Engineer: The target is a bacterial peptide-methionine (R)-S-oxide reductase.

Target sequence: MNKLTEQEAYVILQKGTEPPFSGEYDQHFEEGVYVCRQCENPLFTSEAKFKSGCGWPSFDDCILDGVRESLDNDGRRIEITCARCGGHLGHVFRGEGFTQKDTRHCVNSLSIRFKKSDAKSL

Starting binder: SIKRKALNLLIKILNDPDEFLRNRKFRDEITSVQKELFKKDPKLQIIFGEIMEDNGVDEGFKIFASVLKKLLN

The two are predicted to dock like this:
Amino acid sequence: MNKLTEQEAYVILQKGTEPPFSGEYDQHFEEGVYVCRQCENPLFTSEAKFKSGCGWPSFDDCILDGVRESLDNDGRRIEITCARCGGHLGHVFRGEGFTQKDTRHCVNSLSIRFKKSDAKSL
Amino acid sequence: SIKRKALNLLIKILNDPDEFLRNRKFRDEITSVQKELFKKDPKLQIIFGEIMEDNGVDEGFKIFASVLKKLLN
Repeated sequence: MNKLTEQEAYVILQKGTEPPFSGEYDQHFEEGVYVCRQCENPLFTSEAKFKSGCGWPSFDDCILDGVRESLDNDGRRIEITCARCGGHLGHVFRGEGFTQKDTRHCVNSLSIRFKKSDAKSL
Repeated sequence: SIKRKALNLLIKILNDPDEFLRNRKFRDEITSVQKELFKKDPKLQIIFGEIMEDNGVDEGFKIFASVLKKLLN
């Protein structure tokens, strides 16, 4: 488990949301894998990342068994968490039509860390 | 003004949501305008984030357009 800053703990442990358009990965499009910032579990590939215009990193698919869905405390939205450590990632939305997968994992940059693809090392 | 630019783009989205979904250049344009707006008025960034997190894209843009209309009156 990685040590978290106060800002990272606010998002990952306290289920906060970073301001829109503020995140390191909001406009980041580079080949690689996004891992959980707390435990480094692989969560999303760069191929799934798309531009939503909403101000947070958006992915239309996740890595198999990397992400868990549960009903949010507000009884309405679906929270996504790291399946390994339970760290908060954000929420998933369906029915919006951005891509053919019709799924938007809306993810906080502070919940993930990018690992640049270096051929087969990932 | 940047508030007026943002409102006009949001109205375009609300009048033709399919255009927004299909047109990456248009999505890039609203992103750029919103970033400039939030740089000039950080309170609006917080308001926008709360609206979009709570409501998703379609309803969120509708609500935020209403906020901008009030501020421009």

All structures and outcomes discussed here are computed, not measured.

What happens with threonine in place of the binder's Phe61, in helix 5?

Analyst: The edit is predicted to be deleterious. Neither version can be placed reliably on the target, so contacts offer no explanation.

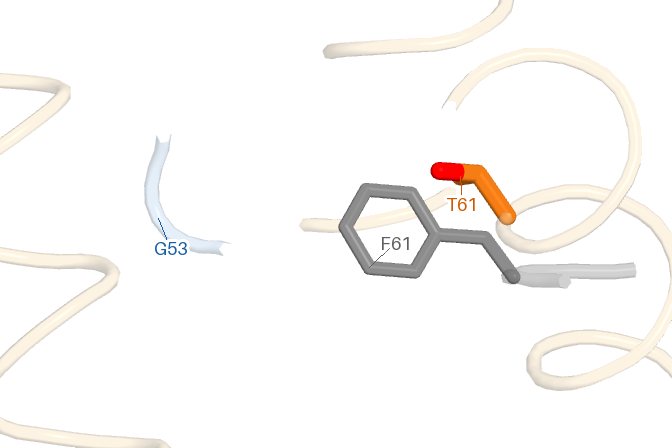
Threonine in place of Phe61, near target Gly53, with the old side chain gray, the new one orange and target residues blue. Dashes in these pictures mark polar contacts in a single prediction; some don't hold up in repeat predictions, and the text doesn't count them.

Engineer: And glutamate in place of the binder's Leu21, in helix 2?

Analyst: That is also predicted to be deleterious. It adds a negative charge, and the binder's placement remains uncertain.

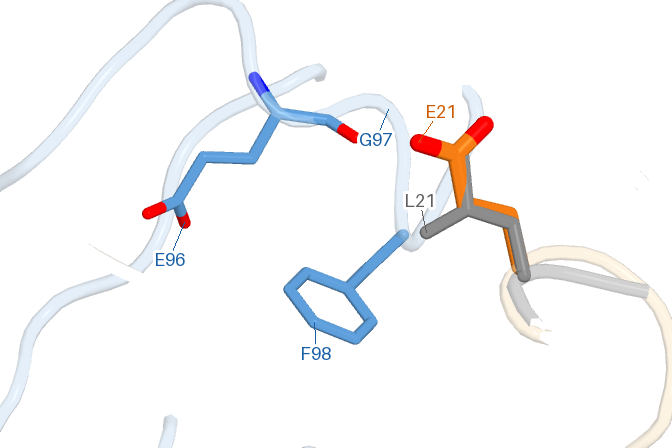
Glutamate in place of Leu21, with target Glu96, Gly97 and Phe98.

Engineer: What about aspartate in place of the binder's Val57, in helix 5?

Analyst: Again the prediction is deleterious. A hydrophobic side chain becomes acidic, but there is no dependable model of the complex to interpret.

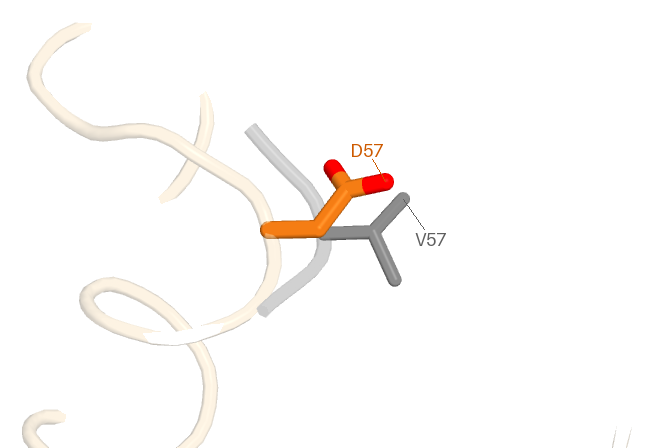
Aspartate in place of Val57, with the old binder overlaid on the new pose and no target residue close enough to draw.

Engineer: Arginine in place of the binder's Met52, in helix 4?

Analyst: This step is predicted to be deleterious, with the docking still too uncertain to say why. The starting sequence remains the working design.

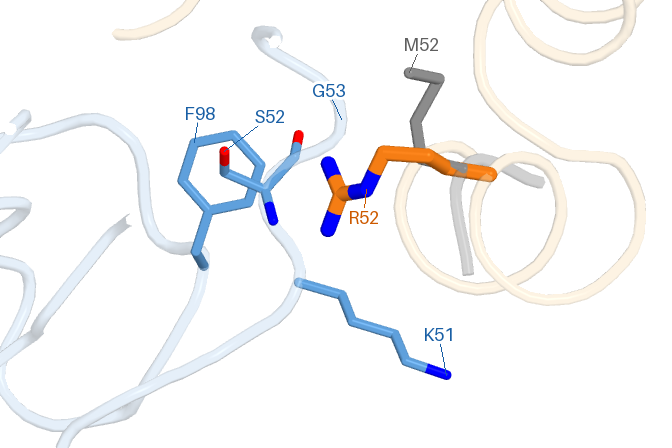
Arginine in place of Met52, with the old binder overlaid on the new pose, near target Lys51, Ser52, Gly53 and Phe98.

Engineer: How does lysine in place of the binder's Leu21 fare?

Analyst: It is predicted to be strongly beneficial, and this becomes the working design. The binder now settles into a defined position, where Lys21 hydrogen-bonds to the backbone of target Glu96 and lies against Glu96 and Phe98. Lysine probably suits this loop because it offers a hydrogen-bond donor and a positive charge near an acidic residue, whereas leucine and glutamate offer neither.

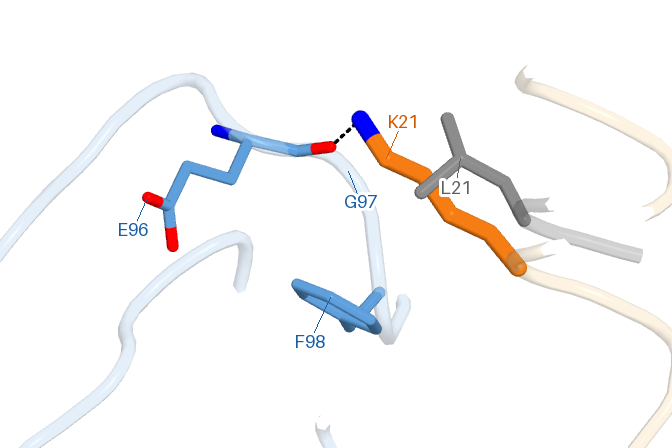
Lysine in place of Leu21, with target Glu96, Gly97 and Phe98.

Engineer: What about phenylalanine in place of the binder's Glu53, in helix 4?

Analyst: A strongly deleterious effect is predicted. Glu53 touches and hydrogen-bonds to target Thr17, and holds target Arg77 through a salt bridge and a backbone hydrogen bond. With phenylalanine the placement becomes unreliable again, suggesting that these polar links anchor the binder. Glu53 stays.

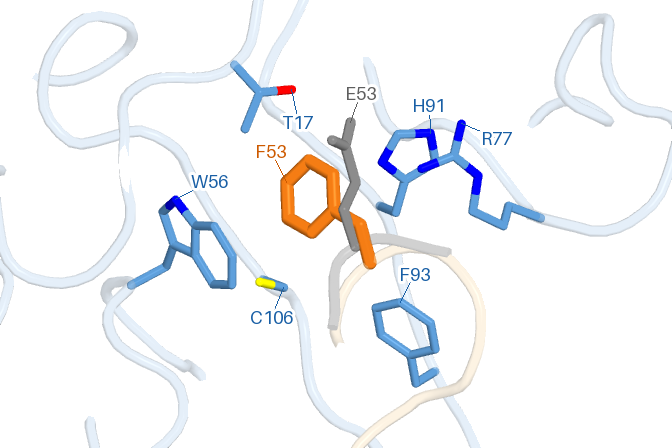
Phenylalanine in place of Glu53, with target Thr17, Trp56, Arg77, His91, Phe93 and Cys106.

Engineer: And tryptophan in place of the binder's Val57?

Analyst: That is predicted to be deleterious, so valine stays. Valine nestles against target Cys54, Glu96 and Phe98. Tryptophan keeps the backbone hydrogen bond to Glu96 and adds a bond to the backbone of target Ser52, but loses the packing against Glu96. The larger ring may fit less well despite its extra bond.

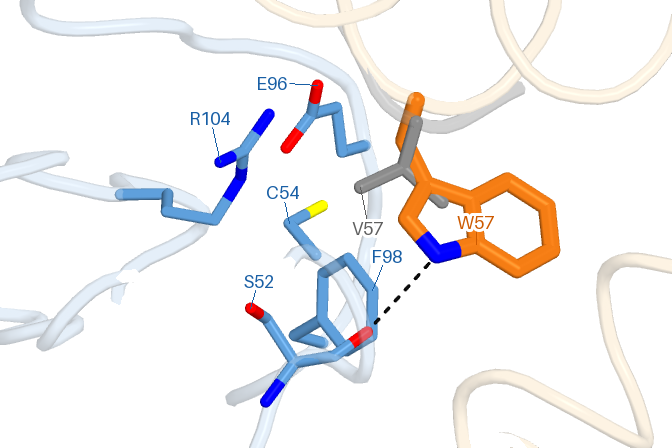
Tryptophan in place of Val57, with target Ser52, Cys54, Glu96, Phe98 and Arg104.

Engineer: What does histidine in place of the binder's Ile30, in helix 3, do?

Analyst: It is predicted to be beneficial and joins the working design. Isoleucine makes no consistent contact, while histidine rests on target Gly53 and hydrogen-bonds to its backbone. Glycine leaves its backbone accessible, which plausibly rewards a polar partner. Elsewhere, binder Arg24 now sits close to the similarly charged target Lys51.

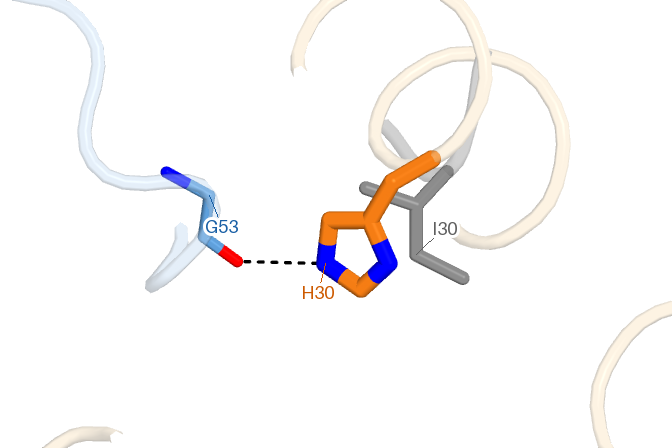
Histidine in place of Ile30, with target Gly53.

Engineer: Glycine in place of the binder's Arg27, in the same helix?

Analyst: The prediction is strongly deleterious, and the edit is dropped. Arginine hydrogen-bonds to the backbone of target Lys51 and leans on Ser52 and Phe98; glycine only grazes target Lys51 and Gly53. Binder Phe48 gains contact with target Cys54, but binder Phe20 and Lys21 lose their packing against target Phe98 and Glu96, respectively. Lost contact and a floppier helix could both contribute.

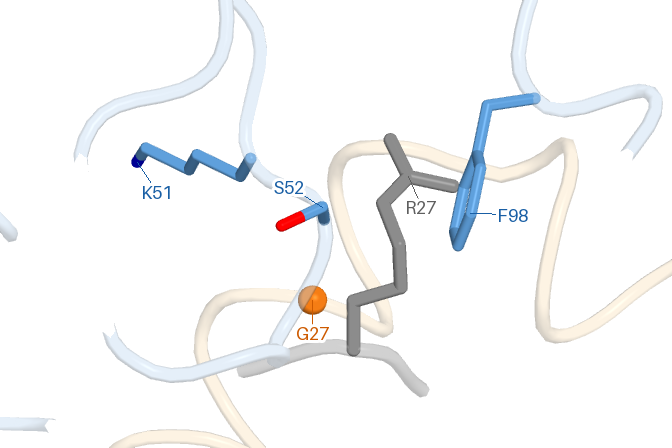
Glycine in place of Arg27, with target Lys51, Ser52 and Phe98.

Engineer: How about aspartate in place of the binder's Arg24, also in helix 3?

Analyst: This step is predicted to be beneficial and carries forward. Arginine presses against target Lys51, putting two positive charges together. Aspartate hardly reaches that lysine, so the gain probably comes from relieving repulsion.

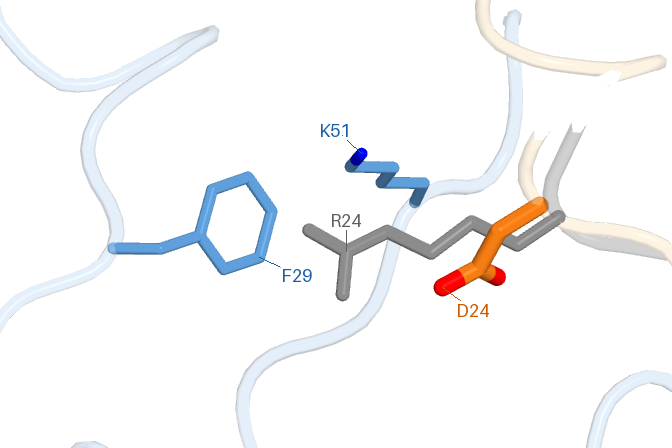
Aspartate in place of Arg24, with target Phe29 and Lys51.

Engineer: And glutamine in place of the binder's Asp54, in helix 4?

Analyst: It is predicted to be neutral, so aspartate stays. Aspartate forms a salt bridge with target Arg76 but lies near the negative target Asp74. Glutamine removes that repulsion, trades the bridge for a hydrogen bond and keeps the backbone bond to Arg76. The effects may cancel.

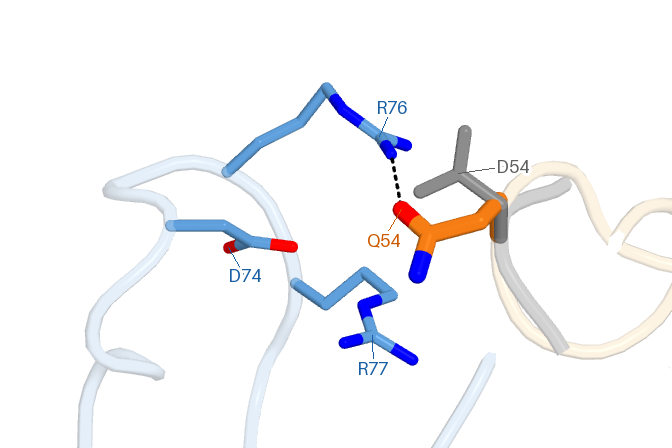
Glutamine in place of Asp54, with target Asp74, Arg76 and Arg77.

Engineer: What happens with valine in place of the binder's Arg27?

Analyst: A beneficial effect is predicted, and valine enters the working design. It gives up arginine's hydrogen bond to target Lys51 and contact with target Ser52, but still sits against Lys51, as binder Asp24 now does. Binder Phe20 and Lys21 lose their packing against target Phe98 and Glu96, while binder Asp54 is no longer close to target Asp74. Valine may succeed by removing positive charge near Lys51 while, unlike glycine, still giving it a surface to rest on.

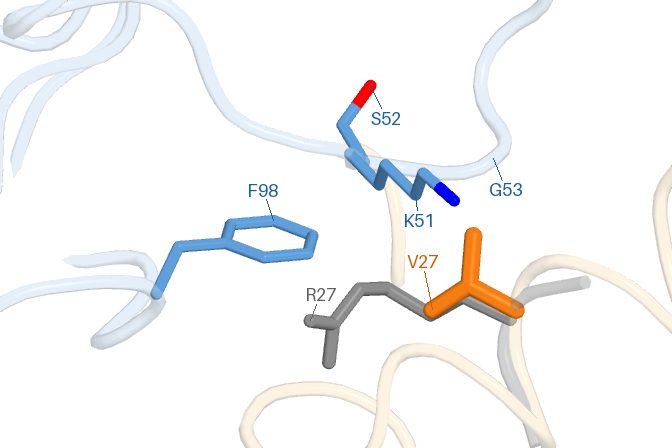
Valine in place of Arg27, with target Lys51, Ser52, Gly53 and Phe98.

Engineer: And tryptophan in place of that Val27?

Analyst: That is predicted to be deleterious, so valine remains. Tryptophan reaches target Gln27 and Phe29 as well as Lys51, and binder Phe20 and Thr31 pick up contacts too. Binder Asp24 gains a salt bridge to Lys51, but binder Asp28 loses its bridge and packing there, and binder Asp54 loses a bridge to target Arg77. The bulk seems to disturb neighbouring charge pairs.

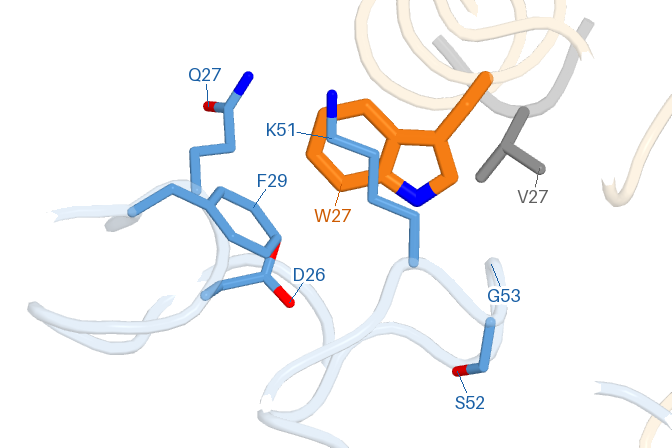
Tryptophan in place of binder Val27, with target residues including Gln27, Phe29 and Lys51.

Engineer: Glycine in place of the binder's Gln34, in helix 3?

Analyst: The edit is predicted to be deleterious and is set aside. Glutamine lies against target Phe21, while glycine makes no lasting contact. Uncovering the ring, and perhaps loosening the helix, would explain the loss.

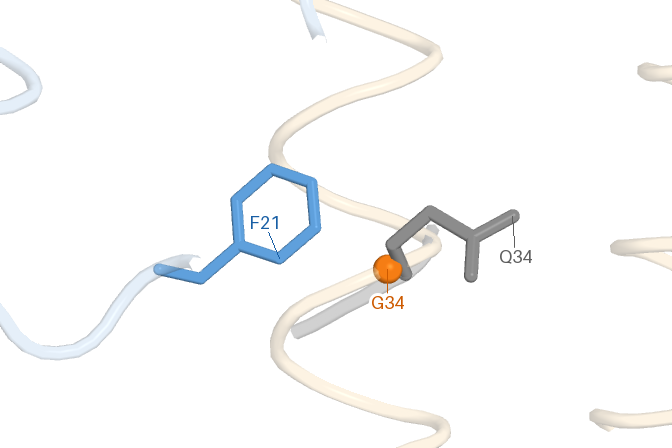
Glycine in place of Gln34, with target Phe21.

Engineer: What about tryptophan in place of the binder's Asp54?

Analyst: The prediction is neutral, leaving the working design unchanged. Here aspartate has a backbone hydrogen bond to target Arg76 and a salt bridge with target Arg77. Tryptophan instead spreads across both arginines and target Asp74, so packing may compensate for the lost polar links.

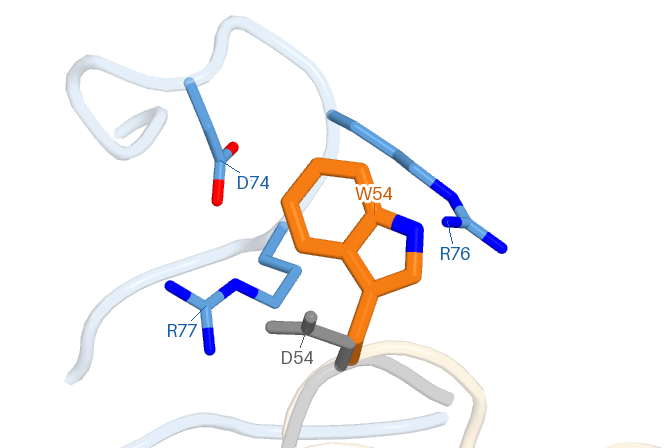
Tryptophan in place of Asp54, with target Asp74, Arg76 and Arg77.

Engineer: And methionine in place of the binder's Glu53?

Analyst: It is predicted to be deleterious, so glutamate stays. Methionine touches target Trp56, His91, Phe93 and Cys106 and keeps the backbone bond to target Arg77. It loses the Arg77 salt bridge and the links to target Thr17, which the new packing apparently cannot replace.

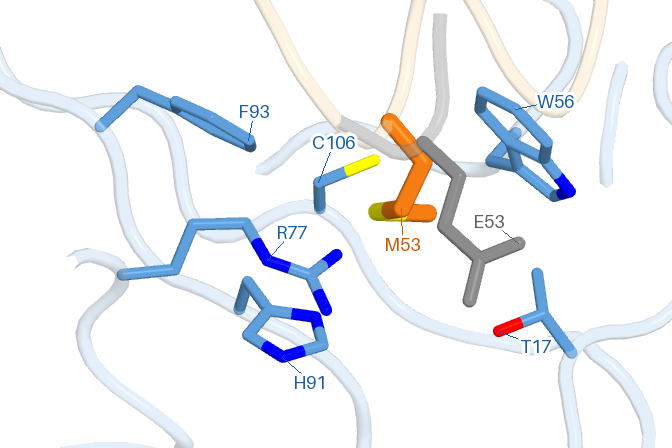
Methionine in place of Glu53, with target Thr17, Trp56, Arg77, His91, Phe93 and Cys106.

Engineer: Which design is best overall?

Analyst: The binder carrying Lys21, Asp24, Val27 and His30, which is predicted to be far better than the start and has a confidently modelled interface.

Its sequence: SIKRKALNLLIKILNDPDEFKRNDKFVDEHTSVQKELFKKDPKLQIIFGEIMEDNGVDEGFKIFASVLKKLLN

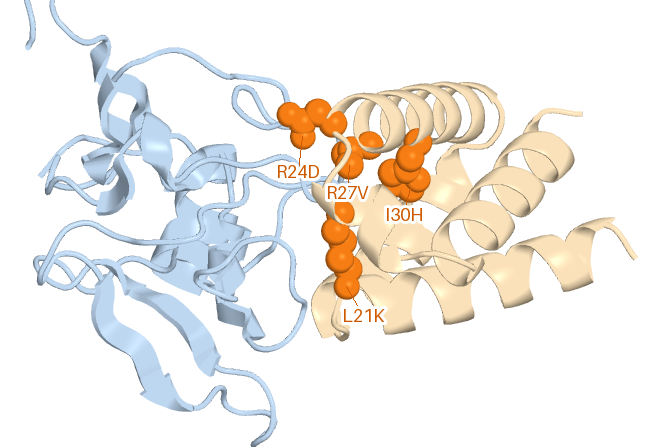
The whole final complex, with the target pale blue, the binder pale orange and side chains that differ from the start as orange spheres.

Engineer: What does this target want from a binder?

Analyst: The predictions favor hydrogen-bond donors for its loop backbones: binder Lys21 for target Glu96, and binder His30 for target Gly53. They also favor glutamate at binder position 53, linking target Thr17 and Arg77. Around target Lys51 they prefer acidic and compact nonpolar side chains, supplied by binder Asp24, Asp28 and Val27.

In the model, binder Thr31, Gln34, Lys35, Phe38 and Phe48 surround target Phe21, though only Gln34 is probed by an edit. Binder Gln45 bonds to the backbone of target Pro20, binder Met52 covers target Cys54 and Trp56, and binder Val57 meets target Phe98. Binder position 54 tolerates both glutamine and tryptophan.

On the binder, the predictions argue against glutamate at 21, arginine at 24 or 52, glycine at 27 or 34, tryptophan at 27 or 57, hydrophobic replacements at 53, aspartate at 57 and threonine at 61.